User: A tyrosine on a strand, just past a proline-bearing loop, marks this site on a Nudix hydrolase domain-containing protein from Bacillales.

The target is: MTRQKNIVYNVLLNETRDQVLMVKNIGPSYSYYTLPGGTVEAGETLPEAAVREAKEETGYDVAVGELLHVSEAFFPQVDEHCLFFFFQSEIRGGELGTMFPDEIEEISWVTISDAVQFMNLSKEYEQILTTQQTIPYVFNGQITH

The starting minibinder, 63 residues long, is: SYRDYLDDPKFQEAADTVQRLIREYKAGESRQDAFEIINDMNEVAKHAGFELSDVLALVAARQ

Predicted complex (target, then binder):
């Protein structure tokens, strides 16, 4: 039975807006880069997961803005159906450092072109990350009636 | 075809690793998300000299 999972990513630009913050994950065989992010846990909103993941993985406190992109994939290899939410996020505080030094080898600024390559994303992501055009994210709270 | 590589020990080792990654992920023993695990598997196959699709075909055949 295919499980549905939601994944969030923080797109954090540097001051010159040509680089994004990435984490270099220690894999079982090889290291690989991703944007700061991960699986949304039970009870979290998407922005709450994005804030938590940025703090855990990079040490930064982030403000989560609107959506840059949503993508969808089936991974039959692991029986999952995933939605990926890319948020326009901004660093507001905290200090560089990961809570998982045995799983994250490096936190670094990477050019947008290289980030797209490293994550095996389609070339259209260069435009998405460069232009920073957003769509609204709306949290409607708990519906109690 | 993946069948062309069955006698190559690097192919068998790549399949062993990919199979283990899938097992650990499904058991909740991995911090990776699905996209990360697929990228990890792809790097395993690539470094062994094979396409992930061929490695996954062997893993599926072992069922």
């Amino acid at each position: 039975m295919t499980r549905q999972k939601n994944i969030v990513y923080n797109v954090l630009l540097n001051e010159t807006r040509d680089q994004v913050l990435m984490v270099k994950n220690i894999g079982p065989s090889y290291s690989y880069y991703t944007l700061p992010g991960g699986t949304v846990e039970a009870g979290e909103t998407l922005p709450e997961a994005a804030v938590r993941e940025a703090k855990e993985e990079t040490g930064y406190d982030v403000a989560v803005g609107e959506l840059l992109h949503v993508s969808e994939a089936f991974f039959p290899q692991v029986d999952e159906h995933c939605l990926f939410f890319f948020f326009q996020s901004e660093i507001r505080g905290g200090e560089l450092g990961t809570m998982f030094p045995d799983e994250i080898e490096e936190i670094s600024w990477v050019t947008i072109s290289d980030a797209v390559q490293f994550m095996n994303l389609s070339k259209e992501y260069e435009q998405i990350l460069t232009t920073q055009q957003t769509i609204p994210y709306v949290f409607n709270g708990q519906i109690t009636h | 075809s993946y069948r062309d590589y069955l006698d190559d020990p690097k192919f068998q080792e790549a399949a062993d690793t990919v199979q283990r990654l899938i097992r650990e992920y499904k058991a909740g023993e991995s911090r990776q998300d699905a996209f990360e695990i697929i990228n990890d598997m792809n790097e395993v196959a690539k470094h062994a000299g094979f396409e992930l699709s061929d490695v996954l075909a062997l893993v599926a055949a072992r069922q």

How do they meet?

Expert: That tyrosine, Tyr32, meets the binder's third helix and the loop before it. The same helix reaches the target's hydrophobic Phe75, Phe84 and Met119, while the second helix lies against target Pro28, Val78 and Glu80. All structures and binding effects here come from computation, not measurement.

User: What does F35M do in the first round?

Expert: Predicted affinity is about the same. In the third helix, binder Phe35 touches target Phe75, Phe84, Met119 and Leu121, whereas methionine keeps only Phe84. The contacts do not explain why this costs so little. The starting design stays.

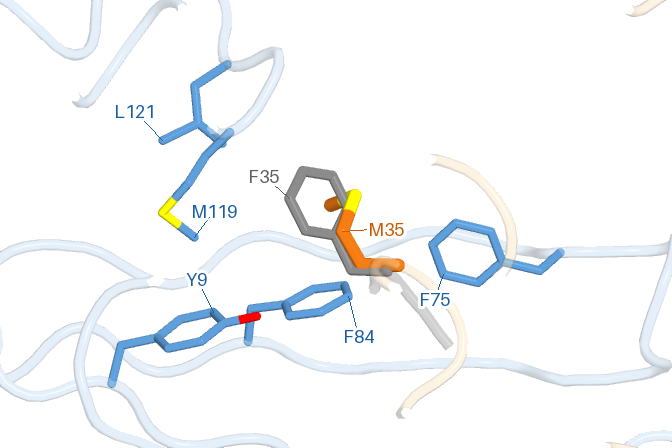
F35M is shown near target Phe75, Phe84 and Met119, with the old side chain gray, the new one orange and target residues blue. The close-ups each come from a single predicted structure, whose polar contacts are dashed; the text goes by what most predictions agree on, which may be fewer bonds.

User: And N39L, a turn along that helix?

Expert: Predicted affinity increases, making this the best design so far. The binder's asparagine hydrogen-bonds to target Asn120; leucine instead rests against Tyr32 and Met119, whose greasy surfaces probably suit it better. Binder Asp40 also gains a hydrogen bond to the target's Tyr30 backbone.

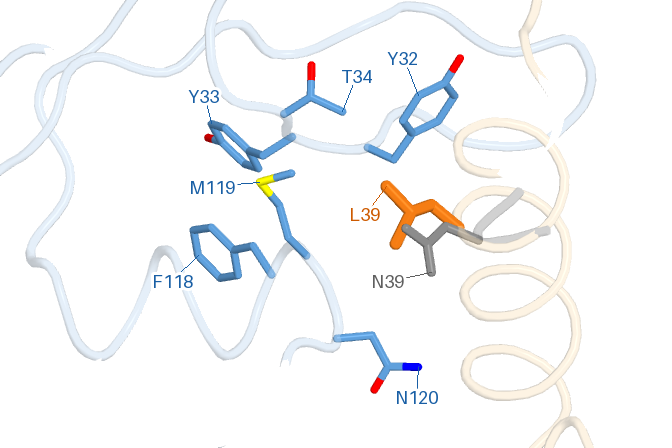
N39L is shown with target Tyr32, Met119 and Asn120.

User: With Leu39 in place, what about K26M?

Expert: Predicted affinity hardly moves, so lysine stays. Both side chains reach target Val78 from the second helix, but methionine gives up a salt bridge to Asp79, suggesting that this charge pair contributes little.

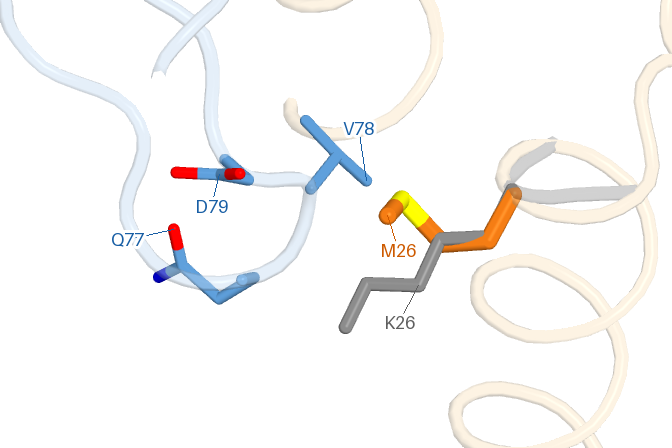
K26M is shown beside target Val78 and Asp79.

User: How does E43Y+V44W fare?

Expert: Predicted affinity is far lower, and the pair is dropped. Both original third-helix residues touch target Tyr30. The new tyrosine still does, while tryptophan meets Ser29. Binder Leu39 and Asp40 lose contact with target Tyr32, so the added bulk may displace the helix, though neither replacement can be blamed alone.

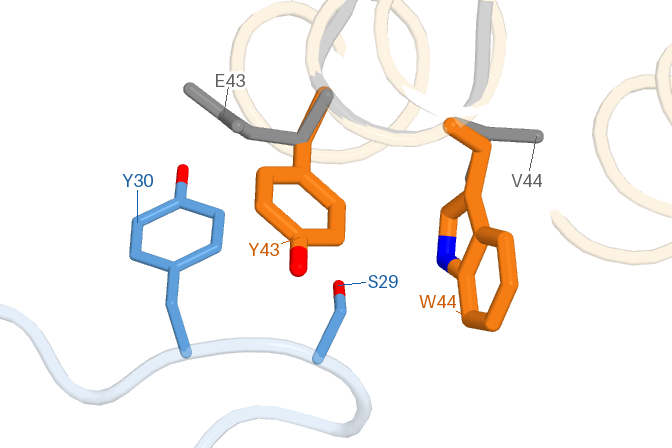
E43Y+V44W is shown by target Ser29 and Tyr30, with the old binder laid onto the new pose.

User: What happens with F35E+I38F?

Expert: Predicted affinity is higher, and both carry forward. Binder Glu35 gives up target Phe75 and Met119, keeps Phe84 and hydrogen-bonds to Tyr9. A turn away, binder Phe38 retains isoleucine's contact with target Phe75 and adds Gln77. Either the larger ring or the new hydrogen bond could be responsible.

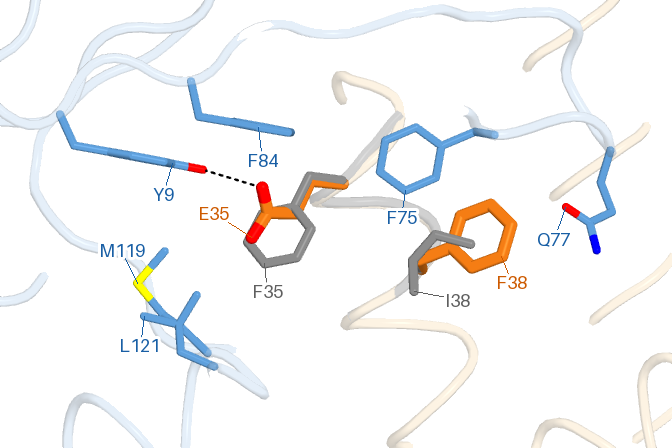
F35E+I38F is shown among target Tyr9, Phe75, Gln77 and Phe84.

User: And A34G+I37K?

Expert: Predicted affinity decreases sharply, so neither is kept. Early in the third helix, glycine trades alanine's packing against target Phe75 and Glu80 for a backbone hydrogen bond to Glu80. Binder Ile37 only grazes target Val78; lysine lies against it and forms a salt bridge with Glu80, but approaches the target's positive Lys5. Binder Tyr25 loses its hydrogen bonds to both charged residues. Repulsion, a disrupted network or a floppier helix could each contribute.

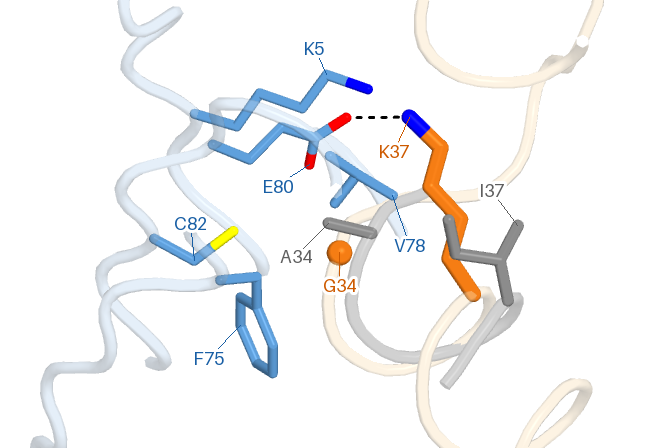
A34G+I37K is shown with target Lys5, Phe75, Val78 and Glu80.

User: What comes of K26R+R31N?

Expert: There is little change in predicted affinity, and the pair is set aside. Binder Arg26 keeps lysine's contacts and adds a hydrogen bond to the target's Gln77 backbone. In the binder's loop, Asn31 loses arginine's salt bridge to target Glu103. These effects may be small or may cancel.

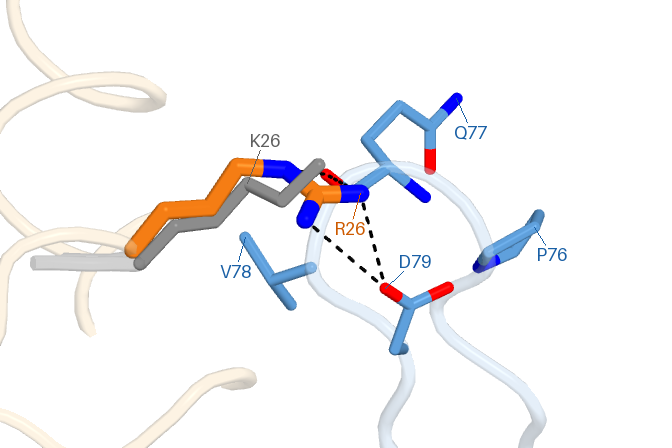
K26R is shown beside target Gln77, Val78 and Asp79.

User: How about E36D+F38Y?

Expert: Predicted affinity stays about level, leaving the best design so far unchanged. In the third helix, the shorter Asp36 still reaches target Tyr32. Binder Tyr38 keeps target Phe75 but loses Gln77. Preserving an acid and an aromatic ring seems sufficient here.

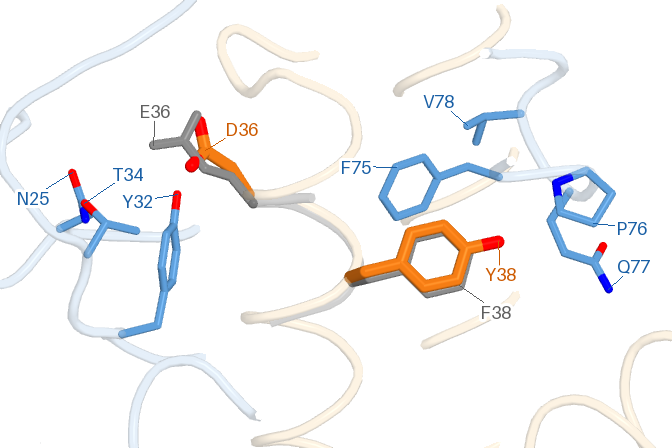
E36D+F38Y is shown with target Tyr32, Phe75 and Gln77.

User: What does L39Q+V44S do?

Expert: It gives much lower predicted affinity and is discarded. Binder Gln39 keeps leucine's contacts and adds hydrogen bonds to target Asn120 and the Met119 backbone. Binder Ser44 only brushes target Tyr30, where valine sits snugly. The new bonds may not repay the cost of stripping water from a polar group, or the lost valine packing may dominate.

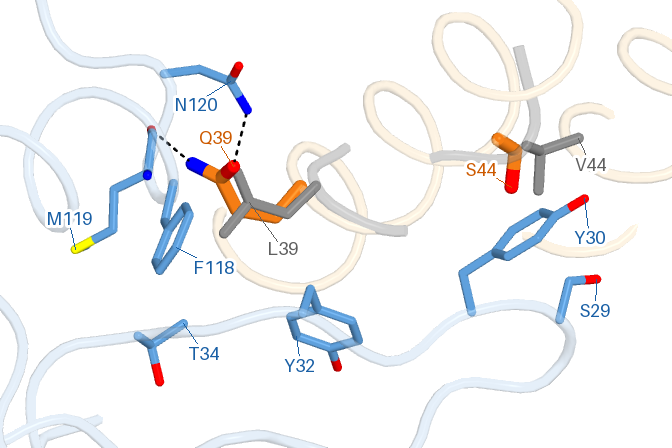
L39Q+V44S is shown with target Tyr30, Tyr32, Met119 and Asn120.

User: And L21F+Y25V, in the second helix?

Expert: Predicted affinity decreases, so both originals stay. Binder Phe21 meets target Pro28 as leucine does. Binder Val25 keeps target Val78 but, lacking tyrosine's reach and hydroxyl, loses packing against Glu80 and hydrogen bonds to Lys5 and Glu80. That is a plausible cause, though it is not isolated.

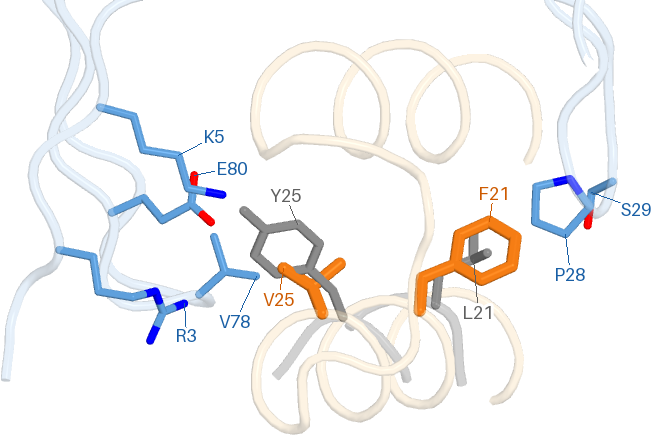
L21F+Y25V is shown near target Lys5, Pro28, Val78 and Glu80.

User: What about S30T+E35F?

Expert: Predicted affinity increases, and this becomes the best design so far. In the binder's loop, Thr30 grazes target Pro28, where serine has no steady contact. Restoring binder Phe35 exchanges the hydrogen bond to target Tyr9 for contact with Phe75 and Met119, alongside Phe84. A ring probably suits that hydrophobic patch better than a charge, although threonine may contribute.

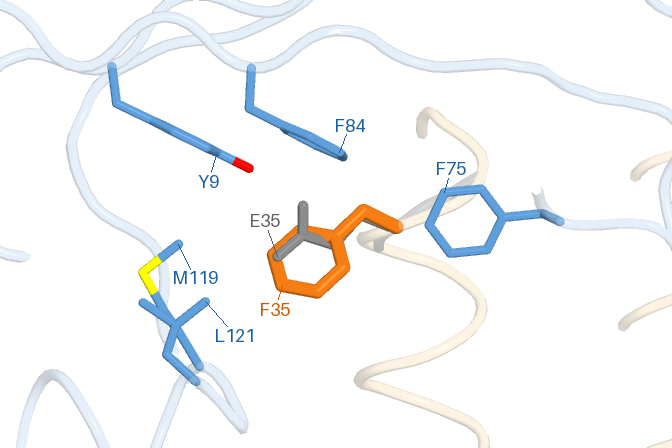
E35F is shown among target Tyr9, Phe75, Phe84 and Met119.

User: How does L21M+E36R compare?

Expert: Predicted affinity is similar, and neither is adopted. Binder Met21 has less contact with target Pro28 than leucine does. Where binder Glu36 leans on target Tyr32, arginine hydrogen-bonds to Asn25, Thr34 and the Gly37 backbone and forms a salt bridge with Glu57. Losses elsewhere may offset these polar gains.

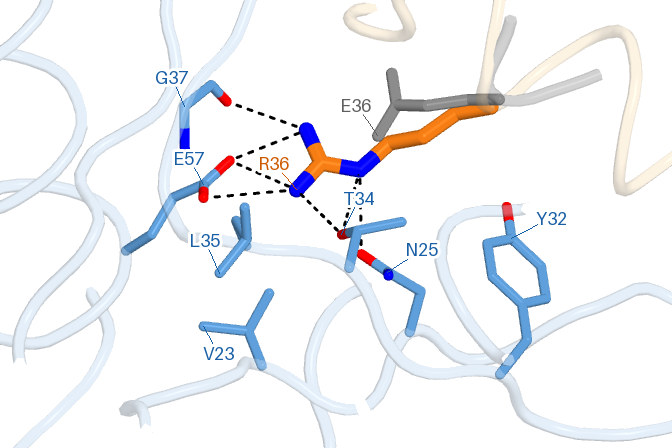
E36R is shown with target Asn25, Tyr32, Thr34, Gly37 and Glu57.

User: And E24M alone?

Expert: It leaves predicted affinity essentially unchanged, so glutamate stays. From the second helix, methionine settles against target Pro28, which glutamate only skims, but this extra contact appears to be worth little.

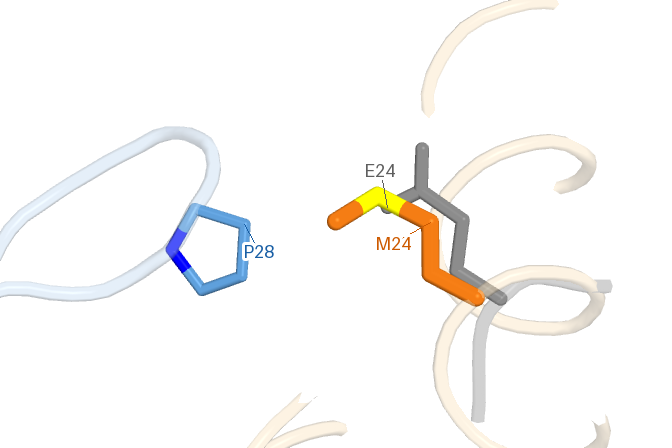
E24M is shown beside target Pro28.

User: What happens with E24K+E36L?

Expert: Predicted affinity decreases steeply, and the pair is rejected. Binder Lys24 has no steady target contact, Leu36 still touches target Tyr32, and binder Asp40 loses its packing against target Tyr30. These modest shifts do not explain so large a drop. Removing two acids and adding a base might matter.

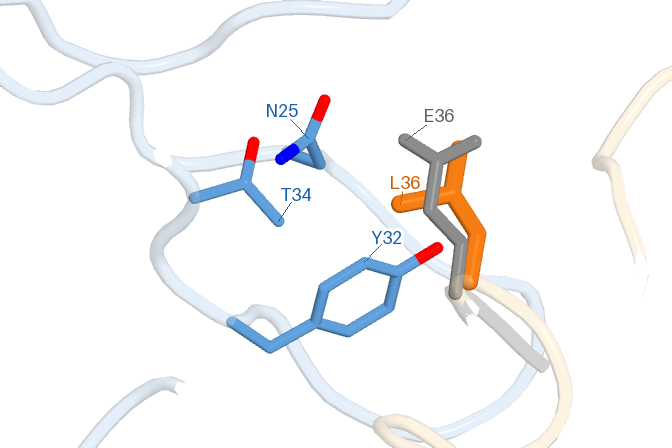
E36L is shown near target Asn25, Tyr32 and Thr34.

User: What does F35M do on the present design?

Expert: Again, predicted affinity is about the same, and phenylalanine stays. Methionine loses target Phe75 but this time holds both Phe84 and Met119. The patch seems to accept a flexible hydrophobic chain as well as a ring.

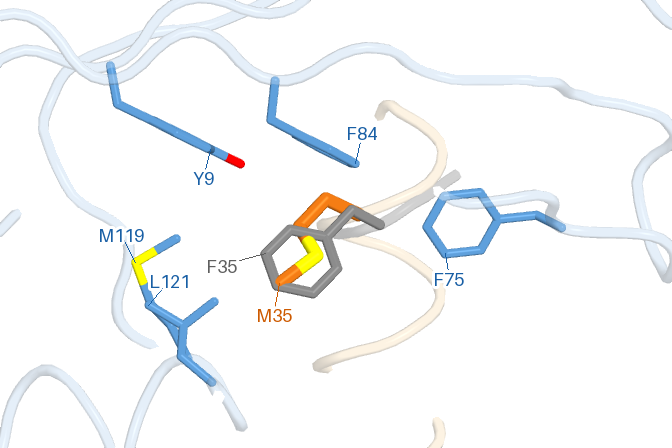
F35M is shown with target Phe75, Phe84 and Met119.

User: How does R31W+I37L fare?

Expert: Predicted affinity is higher, and both are kept. In the binder's loop, Trp31 gives up arginine's salt bridge with target Glu103 but lies against both Glu103 and Asn25. Binder Leu37 brushes target Val78, where isoleucine has no steady contact in this design. The broad tryptophan ring may supply useful packing, but the credit cannot be divided.

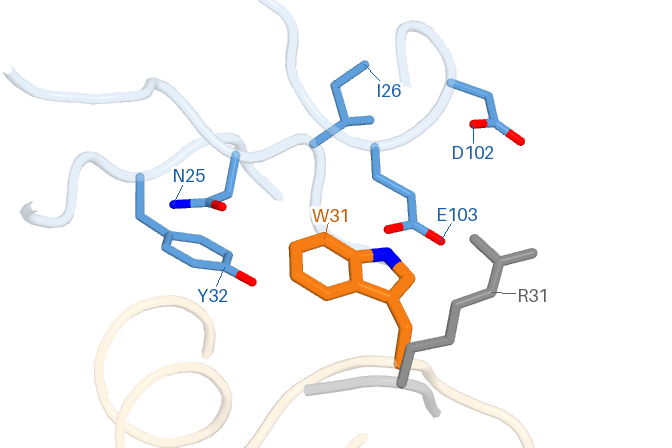
R31W is shown beside target Asn25 and Glu103.

User: And D33I+E36A?

Expert: Predicted affinity is far lower, so both acids stay. In the binder's loop, Ile33 touches target Ile7 as aspartate does, and binder Ala36 still meets target Tyr32. Elsewhere, binder Phe38 loses target Asn120, among other shifts. The local contacts offer no clear explanation, but this is another large loss on removing two acids, including Glu36.

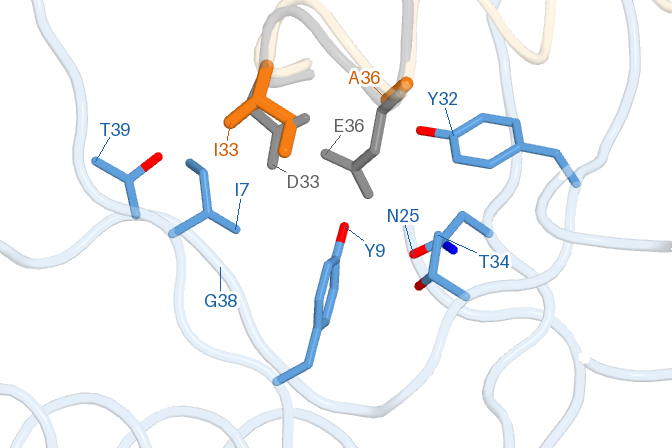
D33I+E36A is shown with target Ile7, Tyr32 and Thr34.

User: What about L39T+H47Y?

Expert: Predicted affinity decreases, and the pair is left behind. Binder Thr39 keeps target Tyr32 but loses leucine's contact with Met119. Farther along the helix, Tyr47 meets target Tyr30 as histidine does. The shorter, more polar threonine is the likelier cause, though that is an inference.

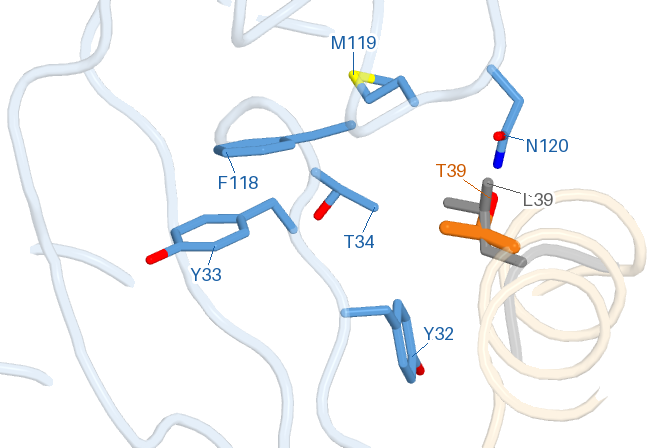
L39T is shown near target Tyr32, Met119 and Asn120.

User: What does K26L+H47N do?

Expert: Predicted affinity holds roughly steady, and neither carries forward. Binder Leu26 keeps target Val78 while losing lysine's hydrogen bond to the Gln77 backbone. Binder Asn47 preserves the contact with target Tyr30. Both positions appear tolerant.

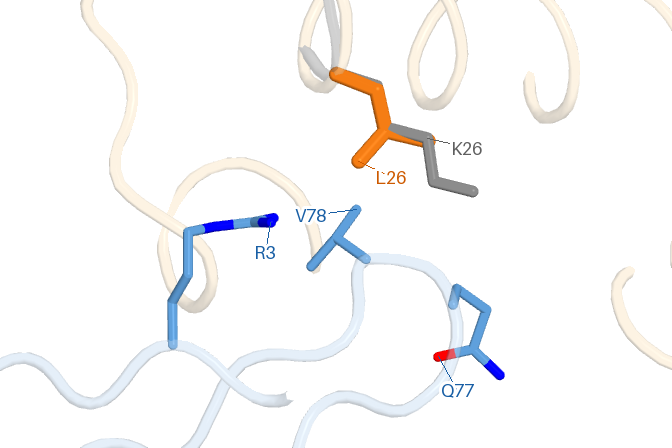
K26L is shown beside target Gln77 and Val78.

User: Which design is best overall?

Expert: It is the one from the R31W+I37L round, with far higher predicted affinity than the start and a confidently modelled interface. Altogether it carries S30T+R31W+I37L+I38F+N39L.

Its sequence is: SYRDYLDDPKFQEAADTVQRLIREYKAGETWQDAFELFLDMNEVAKHAGFELSDVLALVAARQ

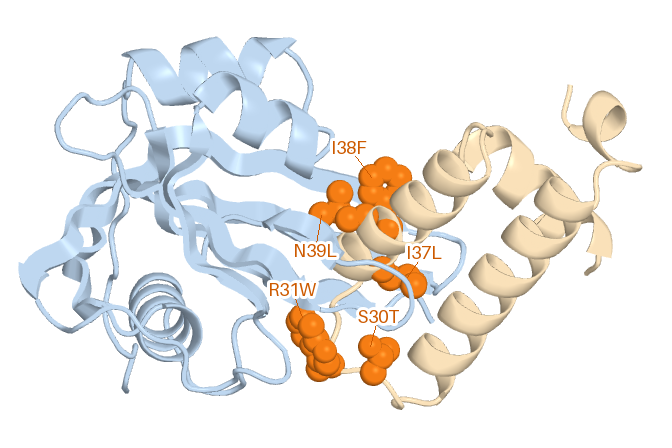
The whole final complex is shown with the target pale blue, the binder pale orange and side chains that differ from the start as orange spheres.

User: So what does this target want from a binder?

Expert: The predictions favor a hydrophobic face on the binder's third helix. Leucine at 39, against target Tyr32 and Met119, is the only gain traced to a single replacement. Position 35 takes phenylalanine or methionine against target Phe84 and Met119, and 38 suits an aromatic ring against target Phe75. Paired replacements also support binder Trp31 by target Asn25 and Glu103, binder Tyr25 bonded to target Glu80, and the compact binder Ala34 and Val44 against target Phe75 and Tyr30, respectively. Binder position 26 is permissive, and 36 accepts either charge.

The predictions disfavor pairs that put a polar residue at binder position 39, tryptophan or serine at 44, or glycine at 34 with lysine at 37, as well as those that make 36 nonpolar while removing another acid. Extra hydrogen bonds and salt bridges do not reliably increase predicted affinity; well-fitted nonpolar packing appears to count for more.